Mutations in a nanobody designed against a thiol:disulfide interchange protein

Target, the thiol:disulfide interchange protein from Gammaproteobacteria: MIKKVLITMTLGALMTTGAMAKEKVDLKYFNETFQGVTVKNISESEIKGIYQVEIEEIAQPIYVSKDGKYMFEGHLIDLVNKESLTDNYAKKMKKAIIDDISEDDMVVYKAKNEKHKITVFTDVDCPYCQMLHKDVKDYNDNGVTVRYMAYPRTGIPSVGYNHLVSVWCSDDKPKALTDAKNGRSVKNATCANSPVSNQFDIGMKLGVQGTPAIFLEDGTMLGGYLPYKQLLMQLDR

Starting nanobody (VHH), numbered sequentially along the chain: QVQLQESGGGLVQAGGSLRLSCAASGNRFSLFYLGWYRQAPGKEREFVAAITIKGSTNYADSVKGRFTISRDNAKNTVYLQMNSLKPEDTAVYYCASNRELYWGQGTQVTVSS

Backbone model:
Amino acid sequence: MIKKVLITMTLGALMTTGAMAKEKVDLKYFNETFQGVTVKNISESEIKGIYQVEIEEIAQPIYVSKDGKYMFEGHLIDLVNKESLTDNYAKKMKKAIIDDISEDDMVVYKAKNEKHKITVFTDVDCPYCQMLHKDVKDYNDNGVTVRYMAYPRTGIPSVGYNHLVSVWCSDDKPKALTDAKNGRSVKNATCANSPVSNQFDIGMKLGVQGTPAIFLEDGTMLGGYLPYKQLLMQLDR
Amino acid sequence: QVQLQESGGGLVQAGGSLRLSCAASGNRFSLFYLGWYRQAPGKEREFVAAITIKGSTNYADSVKGRFTISRDNAKNTVYLQMNSLKPEDTAVYYCASNRELYWGQGTQVTVSS
Repeated sequence: MIKKVLITMTLGALMTTGAMAKEKVDLKYFNETFQGVTVKNISESEIKGIYQVEIEEIAQPIYVSKDGKYMFEGHLIDLVNKESLTDNYAKKMKKAIIDDISEDDMVVYKAKNEKHKITVFTDVDCPYCQMLHKDVKDYNDNGVTVRYMAYPRTGIPSVGYNHLVSVWCSDDKPKALTDAKNGRSVKNATCANSPVSNQFDIGMKLGVQGTPAIFLEDGTMLGGYLPYKQLLMQLDR
Repeated sequence: QVQLQESGGGLVQAGGSLRLSCAASGNRFSLFYLGWYRQAPGKEREFVAAITIKGSTNYADSVKGRFTISRDNAKNTVYLQMNSLKPEDTAVYYCASNRELYWGQGTQVTVSS
């Protein structure tokens, strides 16, 4: 039991919310426990009296009782329709994050007759990322635009991070990325507003734990590499 | 679920330095708030330092200016650099996540006079 840690209940945003808003959920204990977490939204779940709390820091809901005394993480499963309501909720949160990212910050391989888009968190020295990259022409020929986001698996600073910065700061990003993934030299480059560290943070918010991580337009995350034919079958439903 | 493993404790002379490490596993929310607490024999556990995933820090008054907390979010590792150690810093140091919800096993720090 830690008795000298008395974190002050003076979190202005939440104290203001509790005193001034039409409060559905008492967040007193949540805020005492998780100081610095930003609550974005609260809604009642399909279980009466259990609320979904969205926070800025992850794209997954947290469940809290109305009196704020109990919380849990996990999956709310609809046993009638046999679906995860939690995954459906998280997918919407992930879609909103991905839709807010400027394509100017991405490395884009655009399909001529675009039918679908995927967003791929990638690293240079990742073998499965290199395998996915070999499929990019086939994706483009089949109407799938591939949008890359940087994800330095070894963290910042690292050799991998520097490689990603050189690619994202190059004059011809698609060529630089292809060269890097094929083991060819890429000119060292930096730029004042490199998006690599911000893209890494976005990946962590989305729950990326390894590369490649593929996101569909609806926010669905596919774990790891999937050969392009299998991905196309999922995109075509 | 959440696992926390401390390392880097030991015996050090007063005025010396040690660096503690805590390897953590969990999701971004579970590890949002990482910190260090300590417990001396016969005393209650007390707060030492904490850092959020965004890098905001907080320190107990007794360690301000001597201890520095930092974290590596890619490795989910938090560090406590302890300088100018005093005998009253002698304690078991615990890594914790989310303000006392999850604890490590602790690592002993002993500062001799």

Every structure and effect reported here is computed, not measured.

Mutant 1. R28L is made in CDR1 of the starting design, which is the current lead. Binder Arg28 hydrogen-bonds to the backbone of target Glu57, lies against target Ile58, Met204 and Lys205, and forms a salt bridge with target Asp201. The predicted result is a loss of binding relative to the current lead. The mutant cannot be placed reliably on the target, so its contacts are unknown. Leucine preserves some hydrocarbon surface, but probably lacks the reach and hydrogen-bonding capacity that this position uses.

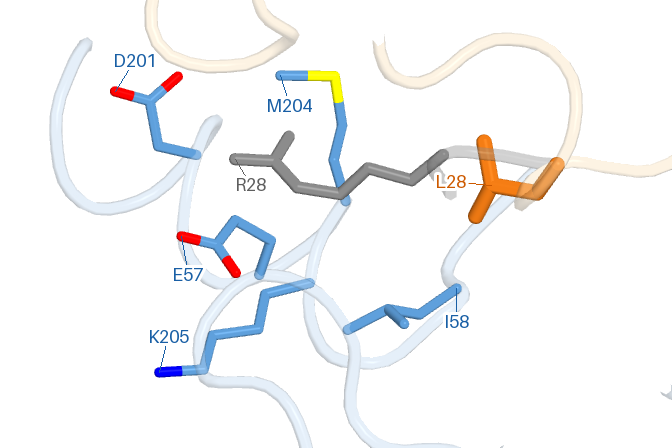
R28L with target Glu57, Ile58, Asp201, Met204 and Lys205, showing the old side chain in gray, the new one in orange and target residues in blue. The close-ups each come from a single predicted structure, whose polar contacts are dashed; a bond that most other predictions lack is treated as absent in the text.

Mutant 2. F32M replaces a CDR1 aromatic ring that rests against target Gly36, Val37 and Glu57. Predicted affinity stays about level, and the current lead is retained. Binder Met32 keeps the contacts with target Val37 and Glu57 and exchanges Gly36 for Ile58. A flexible nonpolar chain appears able to stand in for the ring, which suggests that aromatic character is dispensable here.

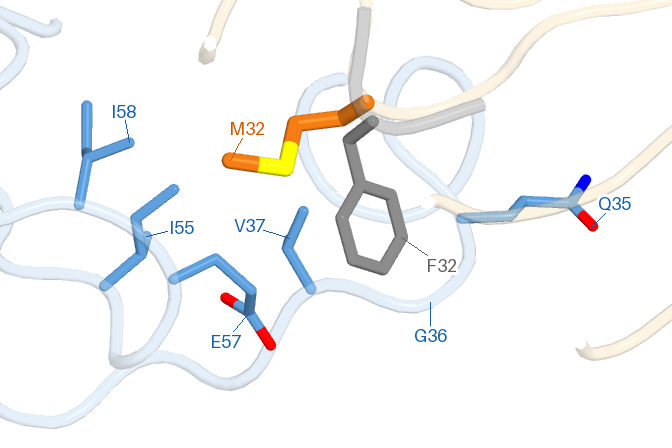
F32M beside target Gln35, Gly36, Val37, Ile55, Glu57 and Ile58.

Mutant 3. R28K places another basic residue at binder position 28, where arginine links target Glu57 and Ile58 to the region around Asp201 and Met204. The computed effect on binding is unfavorable. No dependable model of the complex emerges. Since lysine retains the positive charge, charge alone seems insufficient, and the greater length and flat, multiply hydrogen-bonding tip of arginine may be what both lysine and leucine lack.

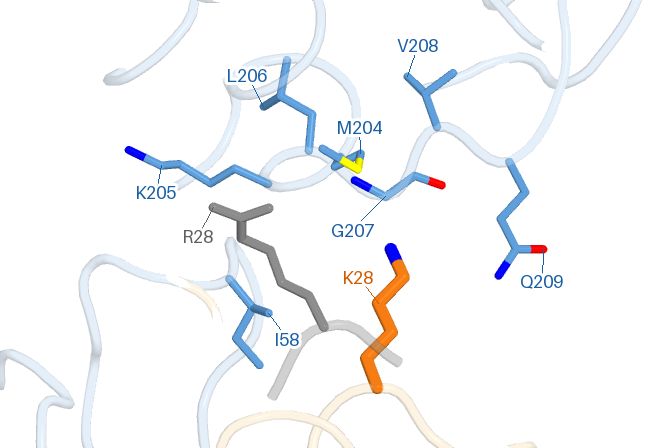
R28K near target Ile58 and the stretch from Met204 to Gln209.

Mutant 4. K54M alters CDR2, where binder Lys54 forms a salt bridge with target Glu57. Binding is predicted to be reduced, and the mutation is not kept. The position of the mutant on the target is uncertain. Methionine is similar to lysine in size but uncharged, so the likely cost is the loss of the ion pair with this acidic target loop.

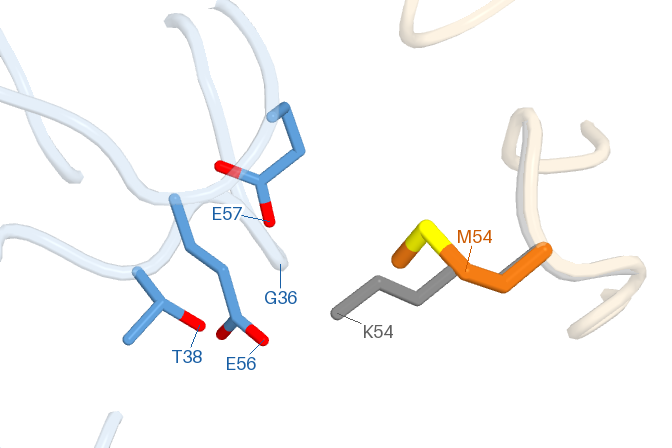
K54M, laid onto the pose of the earlier design, with target Gly36, Thr38, Glu56 and Glu57.

Mutant 5. F32K puts a positive charge in place of the binder ring that contacts target Gly36, Val37 and Glu57. In the prediction, this mutant binds less well than the current lead. It adopts no well-defined binding mode. Although target Glu57 offers a possible ionic partner, the tolerance of methionine suggests that the site favors nonpolar packing, and a charged amine may be costly to bury beside target Val37.

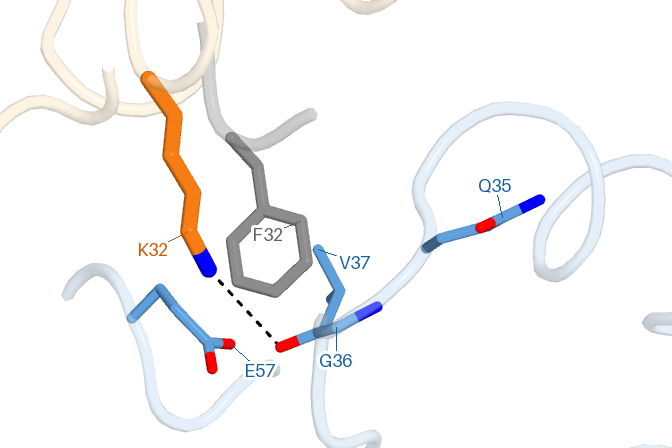
F32K next to target Gln35, Gly36, Val37 and Glu57.

Mutant 6. E100M replaces an acidic CDR3 residue that has no consistent contact with the target. Modelled affinity goes down, and the current lead stands. The complex is not predicted with confidence, and the contacts do not explain the loss. An indirect effect of methionine on the conformation of CDR3 is one possibility.

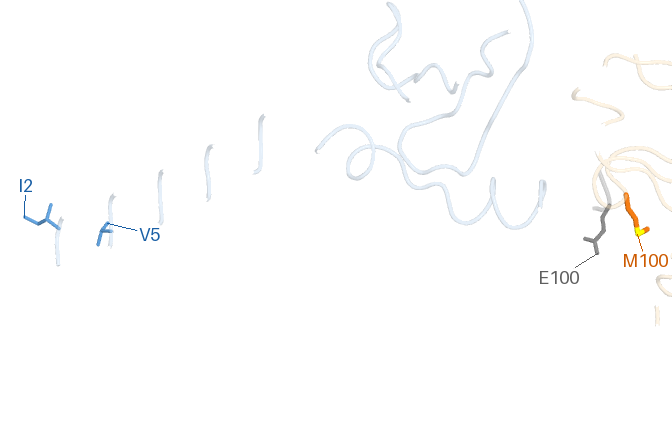
E100M with target Ile2 and Val5.

Mutant 7. R99Y changes the neighboring CDR3 position, where binder Arg99 hydrogen-bonds to the backbone of target Glu32 and touches target Thr33, both in a helix. The expected effect on binding is adverse, so the mutation is dropped. No reliable placement is obtained. A bulky, rigid ring may fit poorly against the helix or prevent the backbone hydrogen bond from forming.

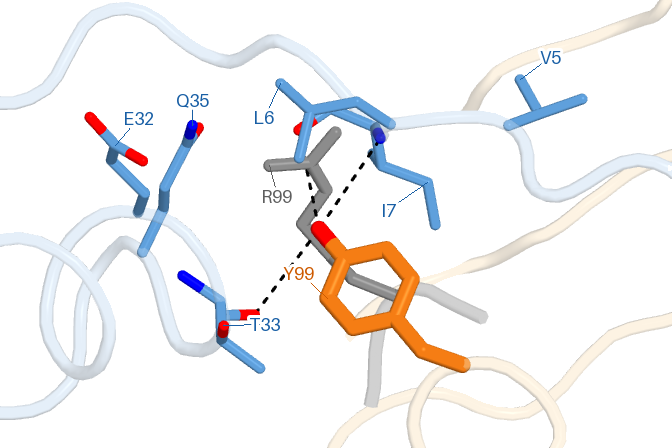
R99Y with target Val5, Leu6, Ile7, Glu32, Thr33 and Gln35.

Mutant 8. F29W and R99N are introduced together. In CDR1, binder Phe29 occupies a largely hydrophobic patch formed by target Phe30, Phe34, Ile55, Ile58, Ile62, Met71 and Glu73, while binder Arg99 contacts target Glu32 and Thr33. Predicted binding improves, and the double mutant becomes the current lead. The nanobody shifts on the target. Binder Trp29 lies against target Phe34, Met71 and Glu73 and hydrogen-bonds to Glu73, presumably through the indole NH that phenylalanine lacks. Binder Asn99 preserves both interactions of the arginine, so a positive charge seems unnecessary there. Elsewhere, binder Phe32 gains contact with target Ile55 and Ile58, and binder Arg28 gives up target Asp201 and Lys205 while gaining a hydrogen bond to the backbone of target Met204. The new polar bonds and the repacking may contribute, but the gain cannot be assigned to either mutation alone.

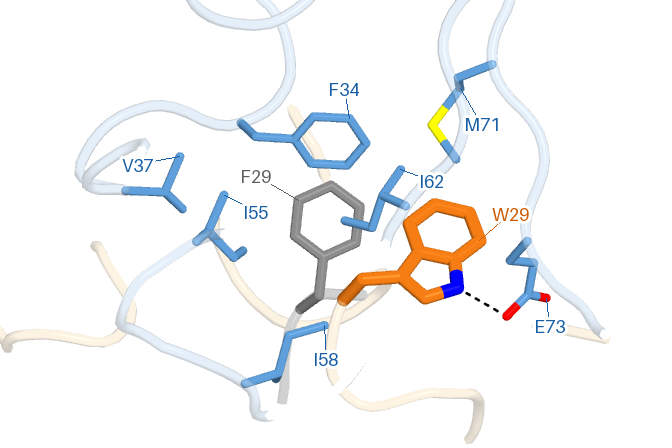
F29W among target Phe34, Val37, Ile55, Ile58, Ile62, Met71 and Glu73.

Mutant 9. I53L is added to the F29W/R99N background, at a CDR2 position that rests against target Glu57. The prediction is approximate parity with the current lead, and Ile53 is retained. Binder Leu53 makes the same contact. The two isomers offer similar hydrocarbon surfaces, and this peripheral site is probably insensitive to where the chain branches.

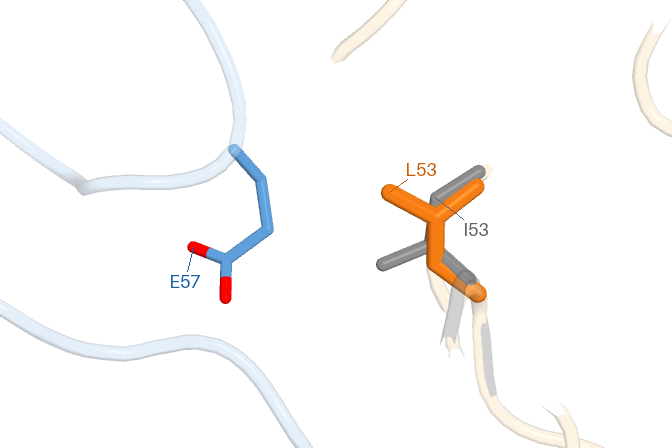
I53L beside target Glu57.

Mutant 10. F32N substitutes a small amide for binder Phe32, which in the current lead contacts target Phe34, Val37, Ile55, Glu57 and Ile58. Predicted affinity falls sharply, and the mutation is discarded. The mutant has no trustworthy docked structure. Asparagine would present polar groups to a mostly nonpolar surface, and the result, like that for lysine, points to a need for a hydrophobic side chain.

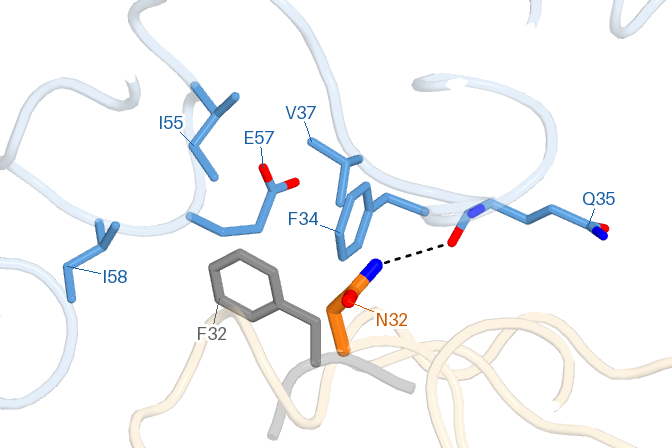
F32N with target Phe34, Gln35, Val37, Ile55, Glu57 and Ile58.

Mutant 11. E100G removes the side chain of binder Glu100, which still makes no stable contact with the target. The computed effect on binding is favorable, and the current lead now carries F29W, R99N and E100G. Binder Gly100 has no steady partner either. Nearby, binder Asn98 gains contact with target Thr33, whereas the hydrogen bond from binder Arg28 to target Met204 and the contact of binder Ile53 with target Glu57 are lost. These changes do not clearly account for the gain. Because methionine also removes the charge yet fares worse in the earlier background, the small size or backbone freedom of glycine is a more plausible cause than neutralization, perhaps letting CDR3 settle against the target helix.

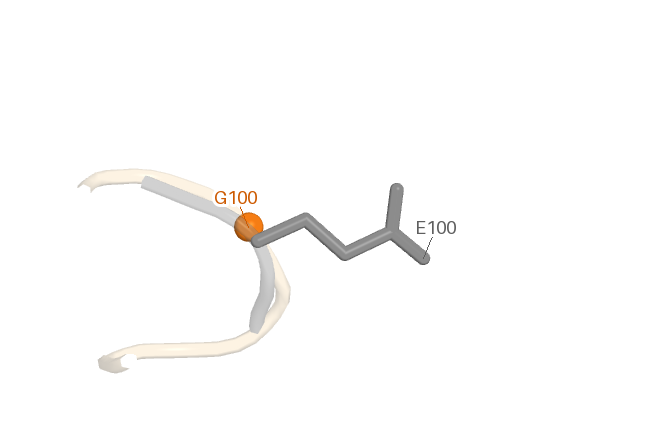
E100G, with no target residue close enough to be drawn.

Mutant 12. F32I places a branched aliphatic residue where the binder ring meets target Phe34, Val37, Ile55, Glu57 and Ile58. Binding is predicted to improve greatly, and this mutant takes over as the current lead. Binder Ile32 contacts only target Phe34, Val37 and Ile58, all nonpolar. Binder Trp29 moves off target Met71 and Glu73 and onto Phe30 and Ile55, and binder Arg28 recovers its hydrogen bond to the backbone of target Met204. A likely explanation is that the compact side chain stays hydrophobic while leaving room for the tryptophan to seat in the same patch. The fit of the whole loop appears to matter more than how much position 32 touches.

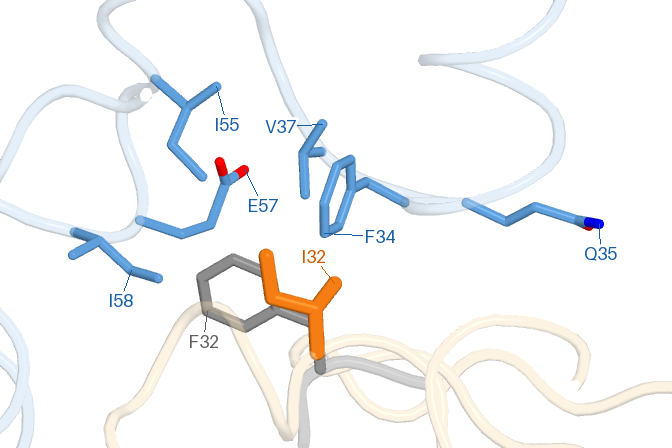
F32I alongside target Phe34, Gln35, Val37, Ile55, Glu57 and Ile58.

Mutant 13. N27L and T52Y are combined. Binder Asn27 in CDR1 lies against target Glu73 and hydrogen-bonds to it, and binder Thr52 in CDR2 touches target Gly36. The prediction is a large loss relative to the current lead, and neither mutation is carried forward. No credible bound arrangement is found. Leucine cannot make the side-chain hydrogen bond, and tyrosine may be too large for the close approach to the target loop. Either change, or both, could be responsible.

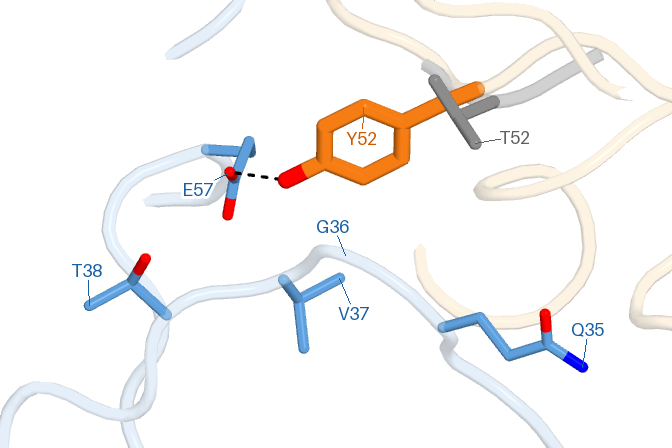
T52Y near target Gln35, Gly36, Val37, Thr38 and Glu57.

Mutant 14. I32V shortens by one carbon the binder side chain that contacts target Phe34, Val37 and Ile58. Modelled affinity is essentially flat, and the current lead keeps Ile32. Binder Val32 retains only the contact with target Phe34. That the other two can be given up at little apparent cost supports the inference that a compact, branched, nonpolar residue matters here more than any extra reach.

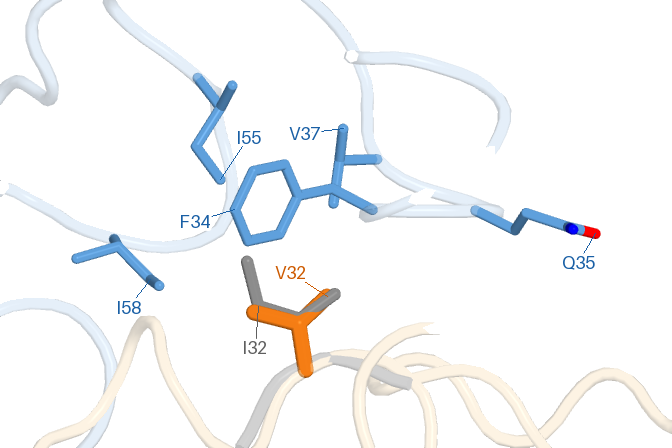
I32V with target Phe34, Gln35, Val37, Ile55 and Ile58.

The best design overall is mutant 12, which carries F29W, F32I, R99N and E100G. Its predicted binding is far better than that of the starting nanobody, and its interface is modelled with confidence.

Final sequence: QVQLQESGGGLVQAGGSLRLSCAASGNRWSLIYLGWYRQAPGKEREFVAAITIKGSTNYADSVKGRFTISRDNAKNTVYLQMNSLKPEDTAVYYCASNNGLYWGQGTQVTVSS

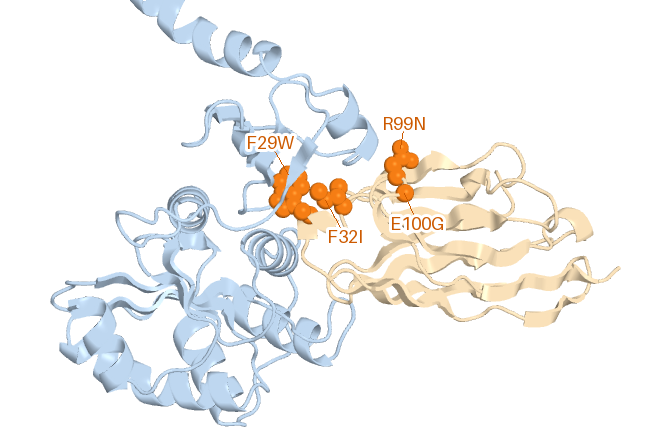
The final complex, with the target in pale blue, the binder in pale orange and the side chains that differ from the start as orange spheres.

The predictions favor a binder that fills the hydrophobic patch of this target with one large aromatic residue and one compact aliphatic neighbor. In the final model, binder Trp29 contacts target Phe30, Phe34, Ile55, Ile58, Pro61 and Ile62 and hydrogen-bonds to the backbone of target Gln60, although its benefit is not separated from that of Asn99. Binder Ile32 covers target Phe34, Val37 and Ile58. Valine serves about as well there, phenylalanine much less well, and lysine and asparagine are to be avoided.

Around this core, the predictions favor polar side chains with specific partners. Binder Arg28 reaches target Ile58 and Met204 and is not replaceable by leucine or lysine in the starting design, while binder Lys54 pairs with target Glu57, hydrogen-bonds to target Thr38 and is best kept charged. Binder Asn27 bonds to target Glu73 and binder Thr52 sits against target Gly36, and the combined change to leucine and tyrosine is strongly disfavored. Binder position 53 accepts isoleucine or leucine. The contacts of binder Tyr33 with target Gln35, and of framework Asn73 and Ala74 with target Met204 and Phe200, remain untested. In CDR3, where binder Asn98 lies against target Thr33 and Phe34, the predictions favor a hydrogen-bond donor such as asparagine or arginine at position 99, facing the backbone of target Glu32, and glycine at position 100, with tyrosine to be avoided at the first and methionine at the second.